# Fitting a minibinder to aspartate-semialdehyde dehydrogenase

How can one small protein satisfy backbone groups that need hydrogen bonds, side chains of both charges and greasy patches, all on the same surface? That is the problem at this site on aspartate-semialdehyde dehydrogenase from Alphaproteobacteria. Every structure and outcome here is computed, and none is measured.

The target sequence: MRHLATTAAAAAFLALAACGSEPEEEAPQDAAPAEEVAADTVRLNAEGLAVGDEAFLFNAGRSEVESALTRLLGEPARSATNRQCDAGPVDFVDYEGGLTVHFADGALVGWNWHLPYEGDAPLNEDVTVAGDVRLGQSRAEVEQREGYERIEDSTLGEEFRFGEVGGFIEADEVATLFAGTQCFLRGEEAAA

The starting 64-residue binder: ERLRLRFRARRGGGEEEEYDFDFDVDDDEDIEALERWARRHARELPFSVRLLLRLLFAAHARRR

A model of the two together, with the target as the first chain:
Amino acid sequence: MRHLATTAAAAAFLALAACGSEPEEEAPQDAAPAEEVAADTVRLNAEGLAVGDEAFLFNAGRSEVESALTRLLGEPARSATNRQCDAGPVDFVDYEGGLTVHFADGALVGWNWHLPYEGDAPLNEDVTVAGDVRLGQSRAEVEQREGYERIEDSTLGEEFRFGEVGGFIEADEVATLFAGTQCFLRGEEAAA
Amino acid sequence: ERLRLRFRARRGGGEEEEYDFDFDVDDDEDIEALERWARRHARELPFSVRLLLRLLFAAHARRR
Repeated sequence: MRHLATTAAAAAFLALAACGSEPEEEAPQDAAPAEEVAADTVRLNAEGLAVGDEAFLFNAGRSEVESALTRLLGEPARSATNRQCDAGPVDFVDYEGGLTVHFADGALVGWNWHLPYEGDAPLNEDVTVAGDVRLGQSRAEVEQREGYERIEDSTLGEEFRFGEVGGFIEADEVATLFAGTQCFLRGEEAAA
Repeated sequence: ERLRLRFRARRGGGEEEEYDFDFDVDDDEDIEALERWARRHARELPFSVRLLLRLLFAAHARRR
């Protein structure tokens, strides 16, 4: 009786050796590399922005920043210089999809990202902000994030800060996000 | 309070235009005139200028 059971077990070993190992290597086939998605994005943060694999801190050179952004987002739609900004003249460069970048003296000094106005192109889905904050996010949702702070005495509206990233709520949702130098008309920027 | 907003703007690679506004933020007629102008030129204005004006108009509306 013991010898017949052993012979049947030997036949099962051939089936396991032939089939079991190779299907396990198929799992990597369904993984899209996260690096390819990151390489196709602009990621905004409190210290500057990243374009694909390139990081640009505030004070980065304008031509390098514009070249990288233009490659990914296309040609700038508009540009302007505000000569009345308290910190001196600021140059603005608009990209379609709600992103404006700010330069002073040929260096990156800020950015602003907002929901489209009437007649504007839709938001660019390739632009994000660090810290799990986004345009169109509800007030209730953003208020739950660690680091959220309401700016109680803002003269500009319902303003908040999320670390060094600023924002505005309009119609119960995040309508604007920004960092670095802005040229807002407010007493807080001009006075203590 | 009187404010002066002065900037130069270019759409794409197009012609550069200069804008120079002098207005009283507490004067309803000045703000309404600026708002009408901004609506007519909305597609020509950079985002940063449109945002600046939008915030200004919202602040004025809240004082009413």

Each step makes two substitutions in the working design, the best binder so far, and is judged against it. Residues numbered up to 64 here are the binder's, and all higher numbers are the target's.

## Step 1

Q: What happens on changing Gly12 to Arg and Leu52 to Gln?

A: Predicted affinity increases greatly, and this becomes the working design. In a loop, Arg12 keeps glycine's backbone hydrogen bond to target Ala77 and adds contact with Glu75. On the second helix, Gln52 still touches target Leu185, but also meets Phe184 and hydrogen-bonds to the Leu185 backbone, which a leucine side chain cannot do. Either substitution could be responsible.

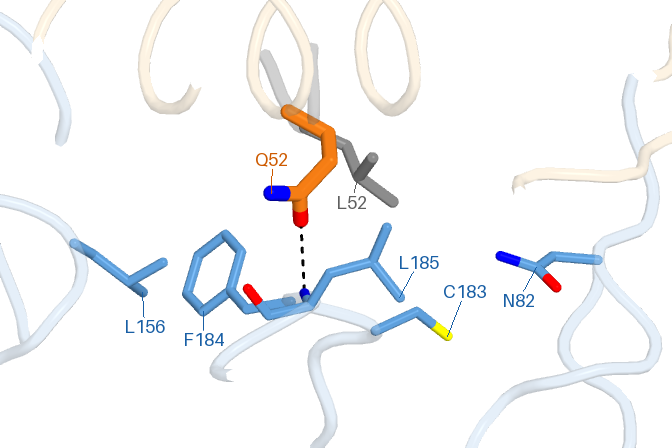
Leu52 to Gln near target Phe184 and Leu185, with the old side chain gray, the new one orange and target residues blue. In every panel, a dashed line is a polar contact in that particular model; the text goes by what most predictions agree on, which may be fewer bonds.

## Step 2

Q: How does the binder respond to Arg8 to Glu and Phe47 to Tyr?

A: Predicted binding is improved, and both are carried forward. Position 8, on the first strand, keeps its backbone pairing with target Thr81 and trades a like-charge encounter with Arg83 for a salt bridge. On the second helix, Tyr47 retains contacts with target Asp94, Gly98 and His114 and adds Leu99. Both changes plausibly help.

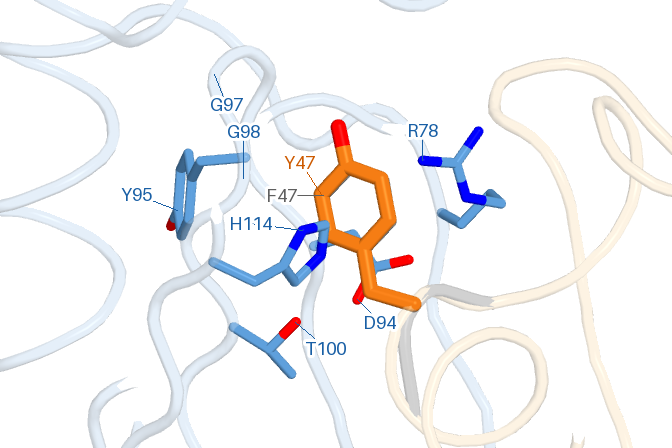
Phe47 to Tyr among target Asp94, Gly98 and His114.

## Step 3

Q: What about Leu5 to Ile and Arg10 to Ser, both on the first strand?

A: Predicted affinity is much lower, so neither is kept. Ile5 still touches target Leu185, and Ser10 adds a hydrogen bond to Ser79 while preserving their backbone pairing. Elsewhere, packing against target Gln84 and Thr176 is lost, but the local contacts do not explain so large a drop.

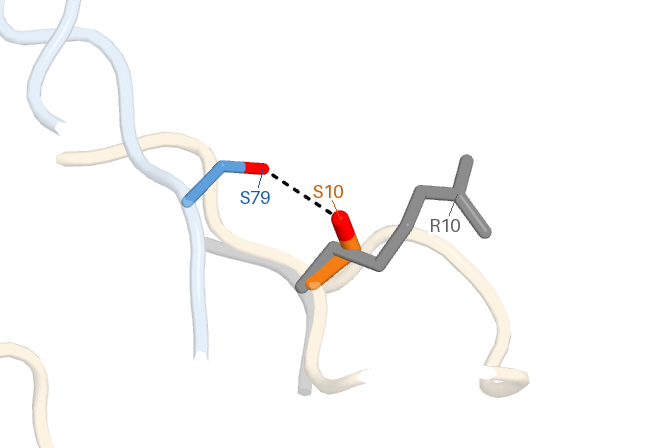
Arg10 to Ser beside target Ser79.

## Step 4

Q: What follows from Leu3 to Arg and Ser48 to Ala?

A: The variant is inferior by the score and is dropped. Strand position 3 goes from grazing target Leu185 and Gly187 to grazing Glu188. On the second helix, Ala48 rests against target Phe92 as serine does. Binder Gln52 loses its hydrogen bond to Leu185, which may contribute.

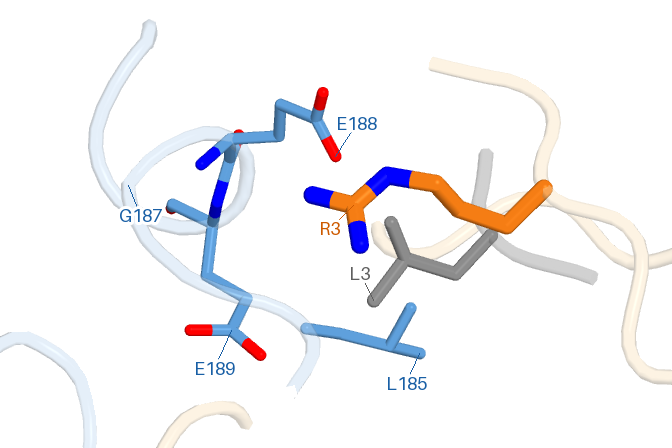
Leu3 to Arg near target Leu185, Gly187 and Glu188.

## Step 5

Q: And if Ser48 to Ala comes with Phe7 to Leu?

A: Predicted affinity decreases, and the working design stays. Strand residue Leu7 meets target Asn82 more fully than phenylalanine does, and Ala48 adds Thr100 and Asn112, while binder Leu5 and Arg11 lose contacts. Ala48 appears in two inferior variants, hinting that serine's hydroxyl is useful.

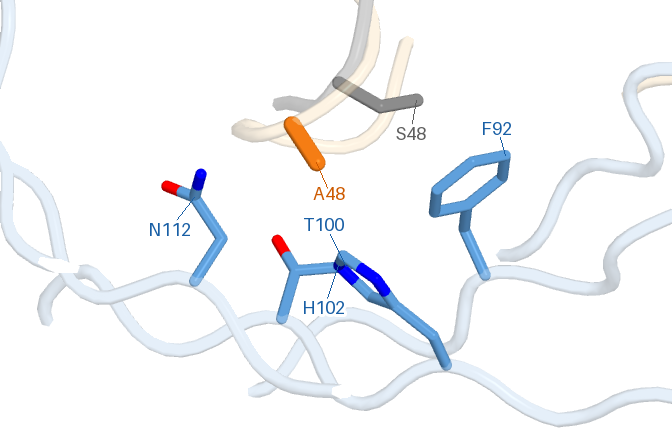
Ser48 to Ala among target Phe92, Thr100 and Asn112.

## Step 6

Q: What does Leu3 to Arg do alongside Trp37 to Phe?

A: Predicted binding is essentially unchanged, and neither is adopted. Arg3, like leucine, only brushes target Leu185 and Gly187. Position 37, on the first helix, has no lasting target contact with either ring. Binder Gln52 loses its hydrogen bond here too, so that loss alone seems not to explain step 4.

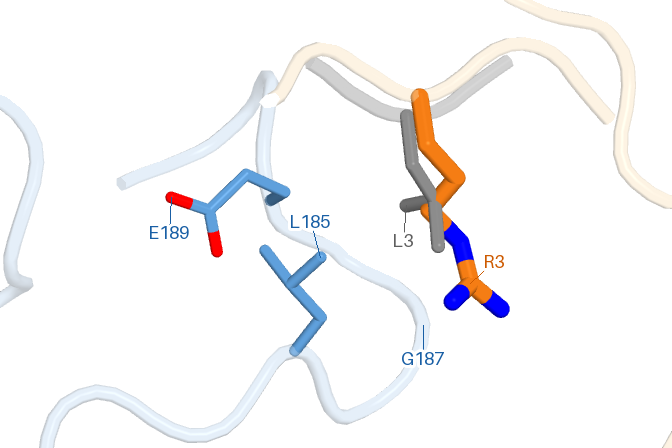
Leu3 to Arg beside target Leu185 and Gly187.

## Step 7

Q: How does Leu3 to Arg fare with Ala9 to Leu?

A: Predicted affinity is about the same, so the working design stands. Arg3 now hydrogen-bonds to the backbone of target Arg186, while strand residue Leu9, like alanine, only skims Ser79 and Ala80. Arg3 looks tolerated, which points further toward Ala48 as the cost in step 4.

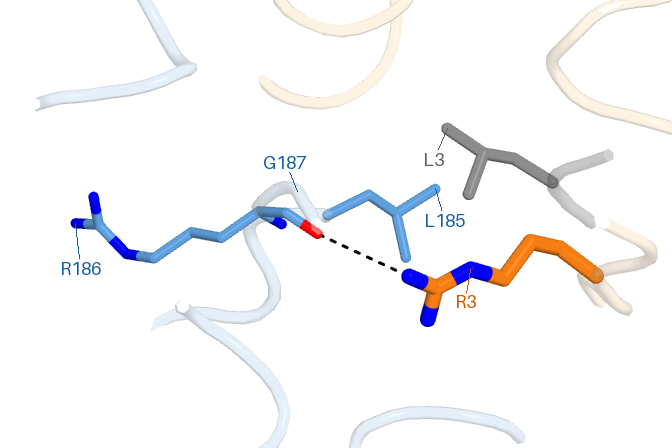
Leu3 to Arg near target Leu185, Arg186 and Gly187.

## Step 8

Q: What is the effect of Glu1 to Met and Ser48 to Glu?

A: Predicted binding is reduced, and both are discarded. Met1 escapes the like charge of target Glu188 but gives up contact with Gly187. Glu48 stays against target Phe92 and gains a hydrogen bond to Asn82, which may not repay the cost of partly burying a charge.

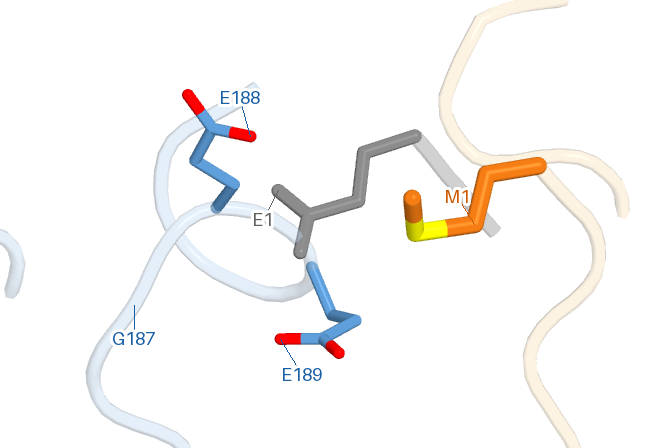
Glu1 to Met near target Gly187 and Glu188.

## Step 9

Q: What comes of Arg12 to Gly and Leu55 to Glu?

A: This variant is far inferior by the score and is rejected. It cannot be placed reliably on the target, so its contacts are unknown. In the working design, Arg12 touches target Glu75, and Leu55, on the second helix, nestles against Leu156, Phe168 and Phe184. A carboxylate probably suits that oily patch poorly, though losing Arg12 may also matter.

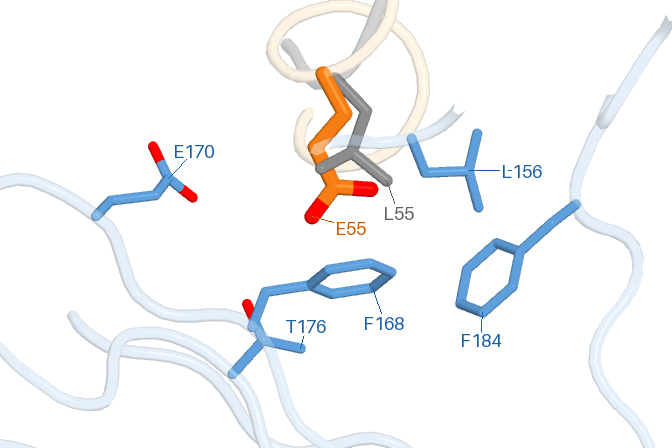
Leu55 to Glu, laid onto the earlier design's pose, among target Leu156, Phe168 and Phe184.

## Step 10

Q: Where do Glu1 to Leu and Arg54 to Met lead?

A: Predicted affinity decreases sharply, and neither is retained. Arg54, on the second helix, lies against target Tyr117 and forms a salt bridge with Glu170, whereas uncharged methionine holds neither. That seems the likelier cause, although Leu1 also loses target Gly187.

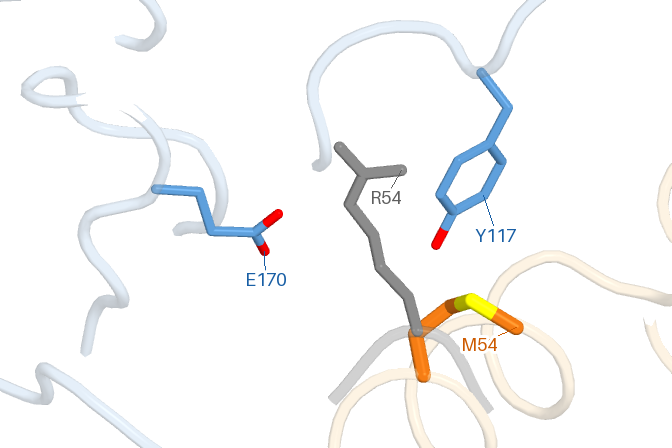
Arg54 to Met beside target Tyr117 and Glu170.

## Step 11

Q: What about Glu44 to Pro and Leu45 to Glu?

A: Predicted binding is greatly reduced, and the pair is dropped. Both original residues only graze target Arg78, and the variant has no dependable placement, so contacts explain little. Proline, lacking a backbone NH, may distort the junction between the first helix and the following loop.

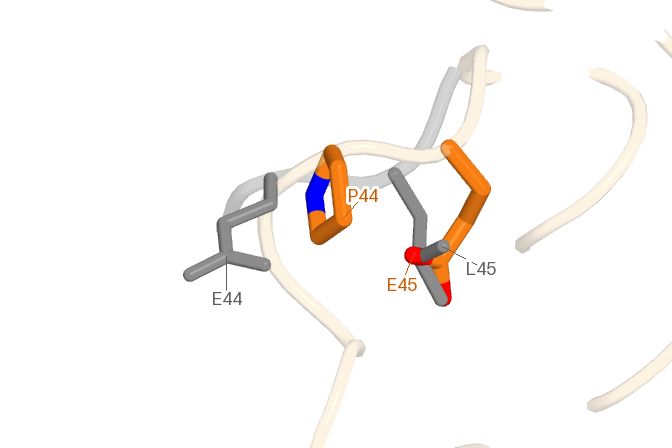
Glu44 to Pro and Leu45 to Glu, with no target residue near enough to draw.

## Step 12

Q: How do Arg11 to Asn and Leu55 to Ala compare with the working design?

A: Predicted affinity is lower, so both are set aside. Strand position 11 exchanges packing against target Arg78 for a hydrogen bond to it. Ala55 still reaches target Leu156 but loses Phe168 and Phe184, probably leaving the hydrophobic patch underfilled.

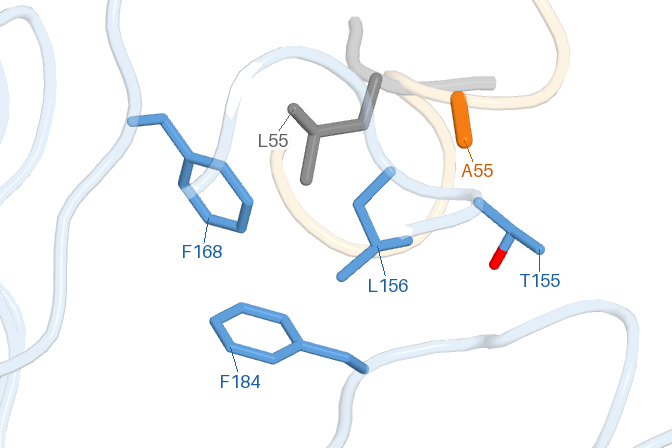
Leu55 to Ala facing target Leu156, Phe168 and Phe184.

## Step 13

Q: What happens with Leu5 to Met and Glu44 to Gln?

A: Predicted affinity holds roughly level, and the working design remains. Met5 covers target Leu185 as leucine does, and Gln44 stays at the fringe of Arg78. Both conservative swaps appear tolerated.

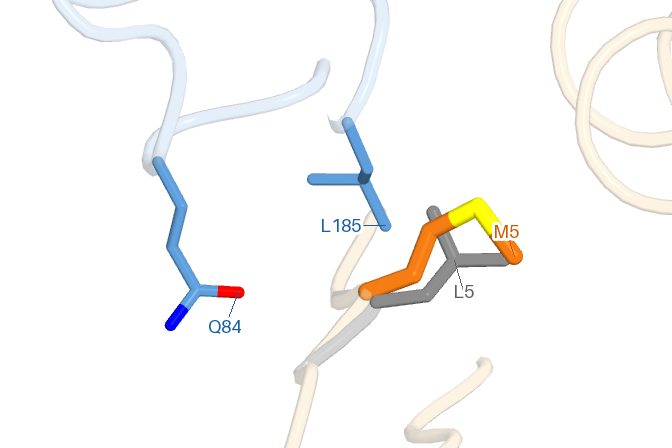
Leu5 to Met beside target Gln84 and Leu185.

## Step 14

Q: What results from Arg6 to Trp and Gln52 to Phe?

A: The design is inferior by the score and goes no further. On the strand, Trp6 removes a like charge near target Arg83 and lies against Arg83 and Gln84. Phe52, however, merely brushes target Cys183, giving up glutamine's hydrogen bond and its packing with Phe184 and Leu185. With step 1, this suggests position 52 prefers an amide to a hydrophobic group.

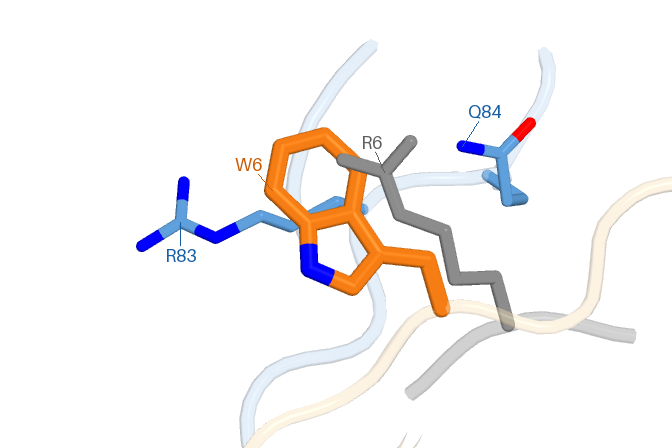
Arg6 to Trp beside target Arg83 and Gln84.

## Step 15

Q: What do Arg6 to Val and Leu55 to Ile bring?

A: Predicted affinity is far lower, and neither is kept. Val6 preserves the contacts with target Gln84, and Ile55 those with Leu156, Phe168 and Phe184, so there is no clear local cause. The beta-branched side chains may shift the fit, as binder Arg4 loses Gln84 and Leu51 loses Thr176.

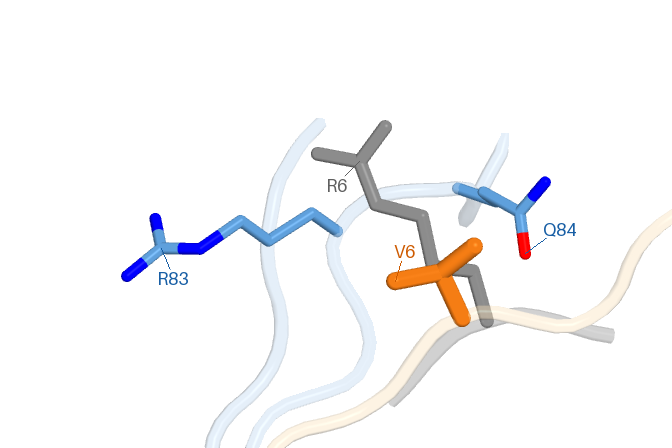
Arg6 to Val near target Arg83 and Gln84.

## Step 16

Q: How does the second helix take Tyr47 to Met and Leu51 to Asn?

A: Predicted binding is strongly reduced, leaving the working design in place. Met47 keeps the backbone hydrogen bond to target Asp94 but trades the ring's packing for contact with Tyr117. Position 51 leaves target Thr176 and Phe184 for His114 and Tyr117. Its new hydrogen bonds to Tyr117 apparently cannot replace the lost packing.

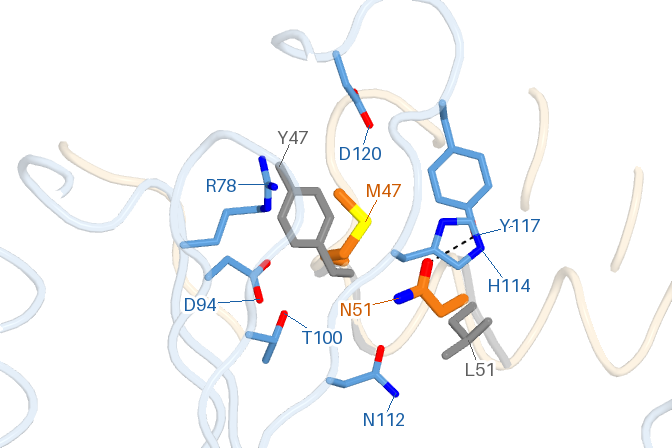
Tyr47 to Met and Leu51 to Asn among target Asp94, His114 and Tyr117.

## Step 17

Q: What follows from Arg10 to Trp and Tyr47 to Ser?

A: Predicted affinity decreases, and both are dropped. Trp10 maintains the backbone pairing with target Ser79 and also leans on it. Ser47 hydrogen-bonds to target His114 but no longer reaches Gly98 or Leu99, again suggesting that this position benefits from a ring.

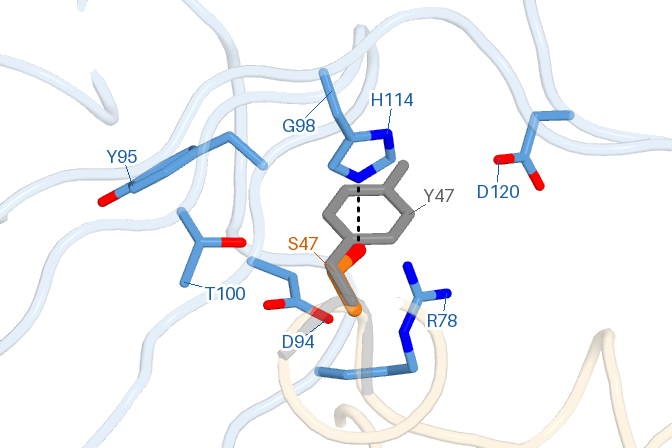
Tyr47 to Ser among target Asp94, Gly98 and His114.

## Step 18

Q: What is the effect of Arg6 to Lys and Leu45 to Phe?

A: The variant is far inferior by the score and is not adopted. Lys6 still touches target Gln84 but loses the backbone hydrogen bond, while Phe45 gains one to Arg78. Binder Arg50 now sits near the like charge of Arg78, as in steps 10 and 15, so repulsion may contribute.

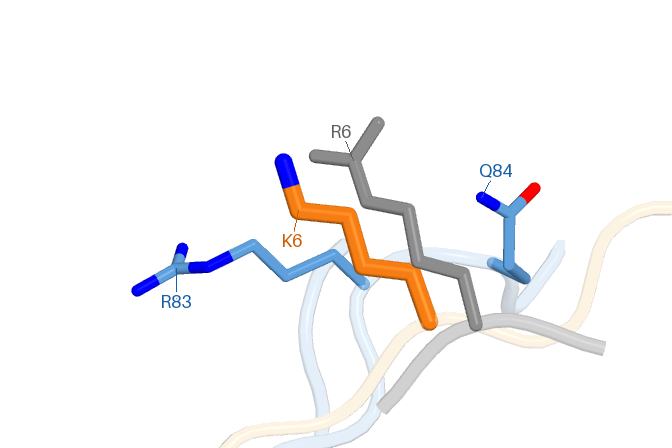
Arg6 to Lys beside target Arg83 and Gln84.

## What this target wants

The best design comes from step 2 and has far higher predicted affinity than the start, with a confidently modelled interface. It carries Arg8 to Glu, Gly12 to Arg, Phe47 to Tyr and Leu52 to Gln.

Its sequence: ERLRLRFEARRRGGEEEEYDFDFDVDDDEDIEALERWARRHARELPYSVRLQLRLLFAAHARRR

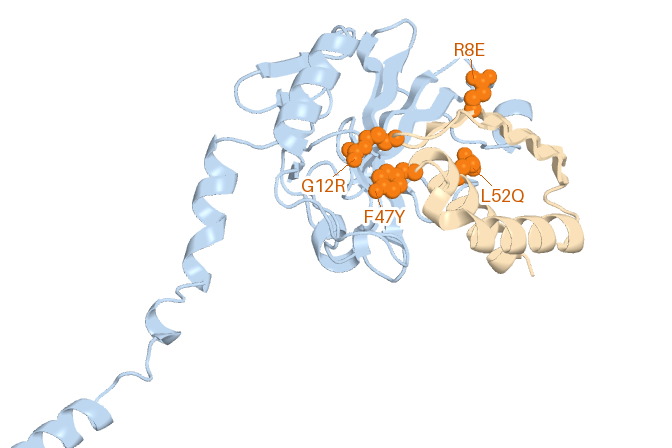
The final complex, with the target pale blue, the binder pale orange and side chains that differ from the start as orange spheres.

Because substitutions come in pairs, preferences at single positions are inferences. The predictions favor a strand and adjoining loop whose backbone, at binder positions 8, 10 and 12, pairs with target Thr81, Ser79 and Ala77. Charges there are best complementary, with Glu8 facing target Arg83 and Arg12 beside Glu75.

On the second helix, they favor an aromatic ring at 47 against target Gly98 and His114, serine at 48 by Phe92, and leucines at 51 and 55 over the hydrophobic patch around Phe184. Polar partners complete the surface: Gln52 reaches the backbone of target Leu185, while Arg50 and Arg54 form salt bridges with Asp120 and Glu170.

Peripheral binder positions 3, 9 and 37 appear to tolerate the swaps tried. The predictions argue against replacing Arg6 or Leu45, putting proline at 44, removing the ring at 47 or the charge at 54, making 52 hydrophobic, and shrinking, reshaping or charging Leu55.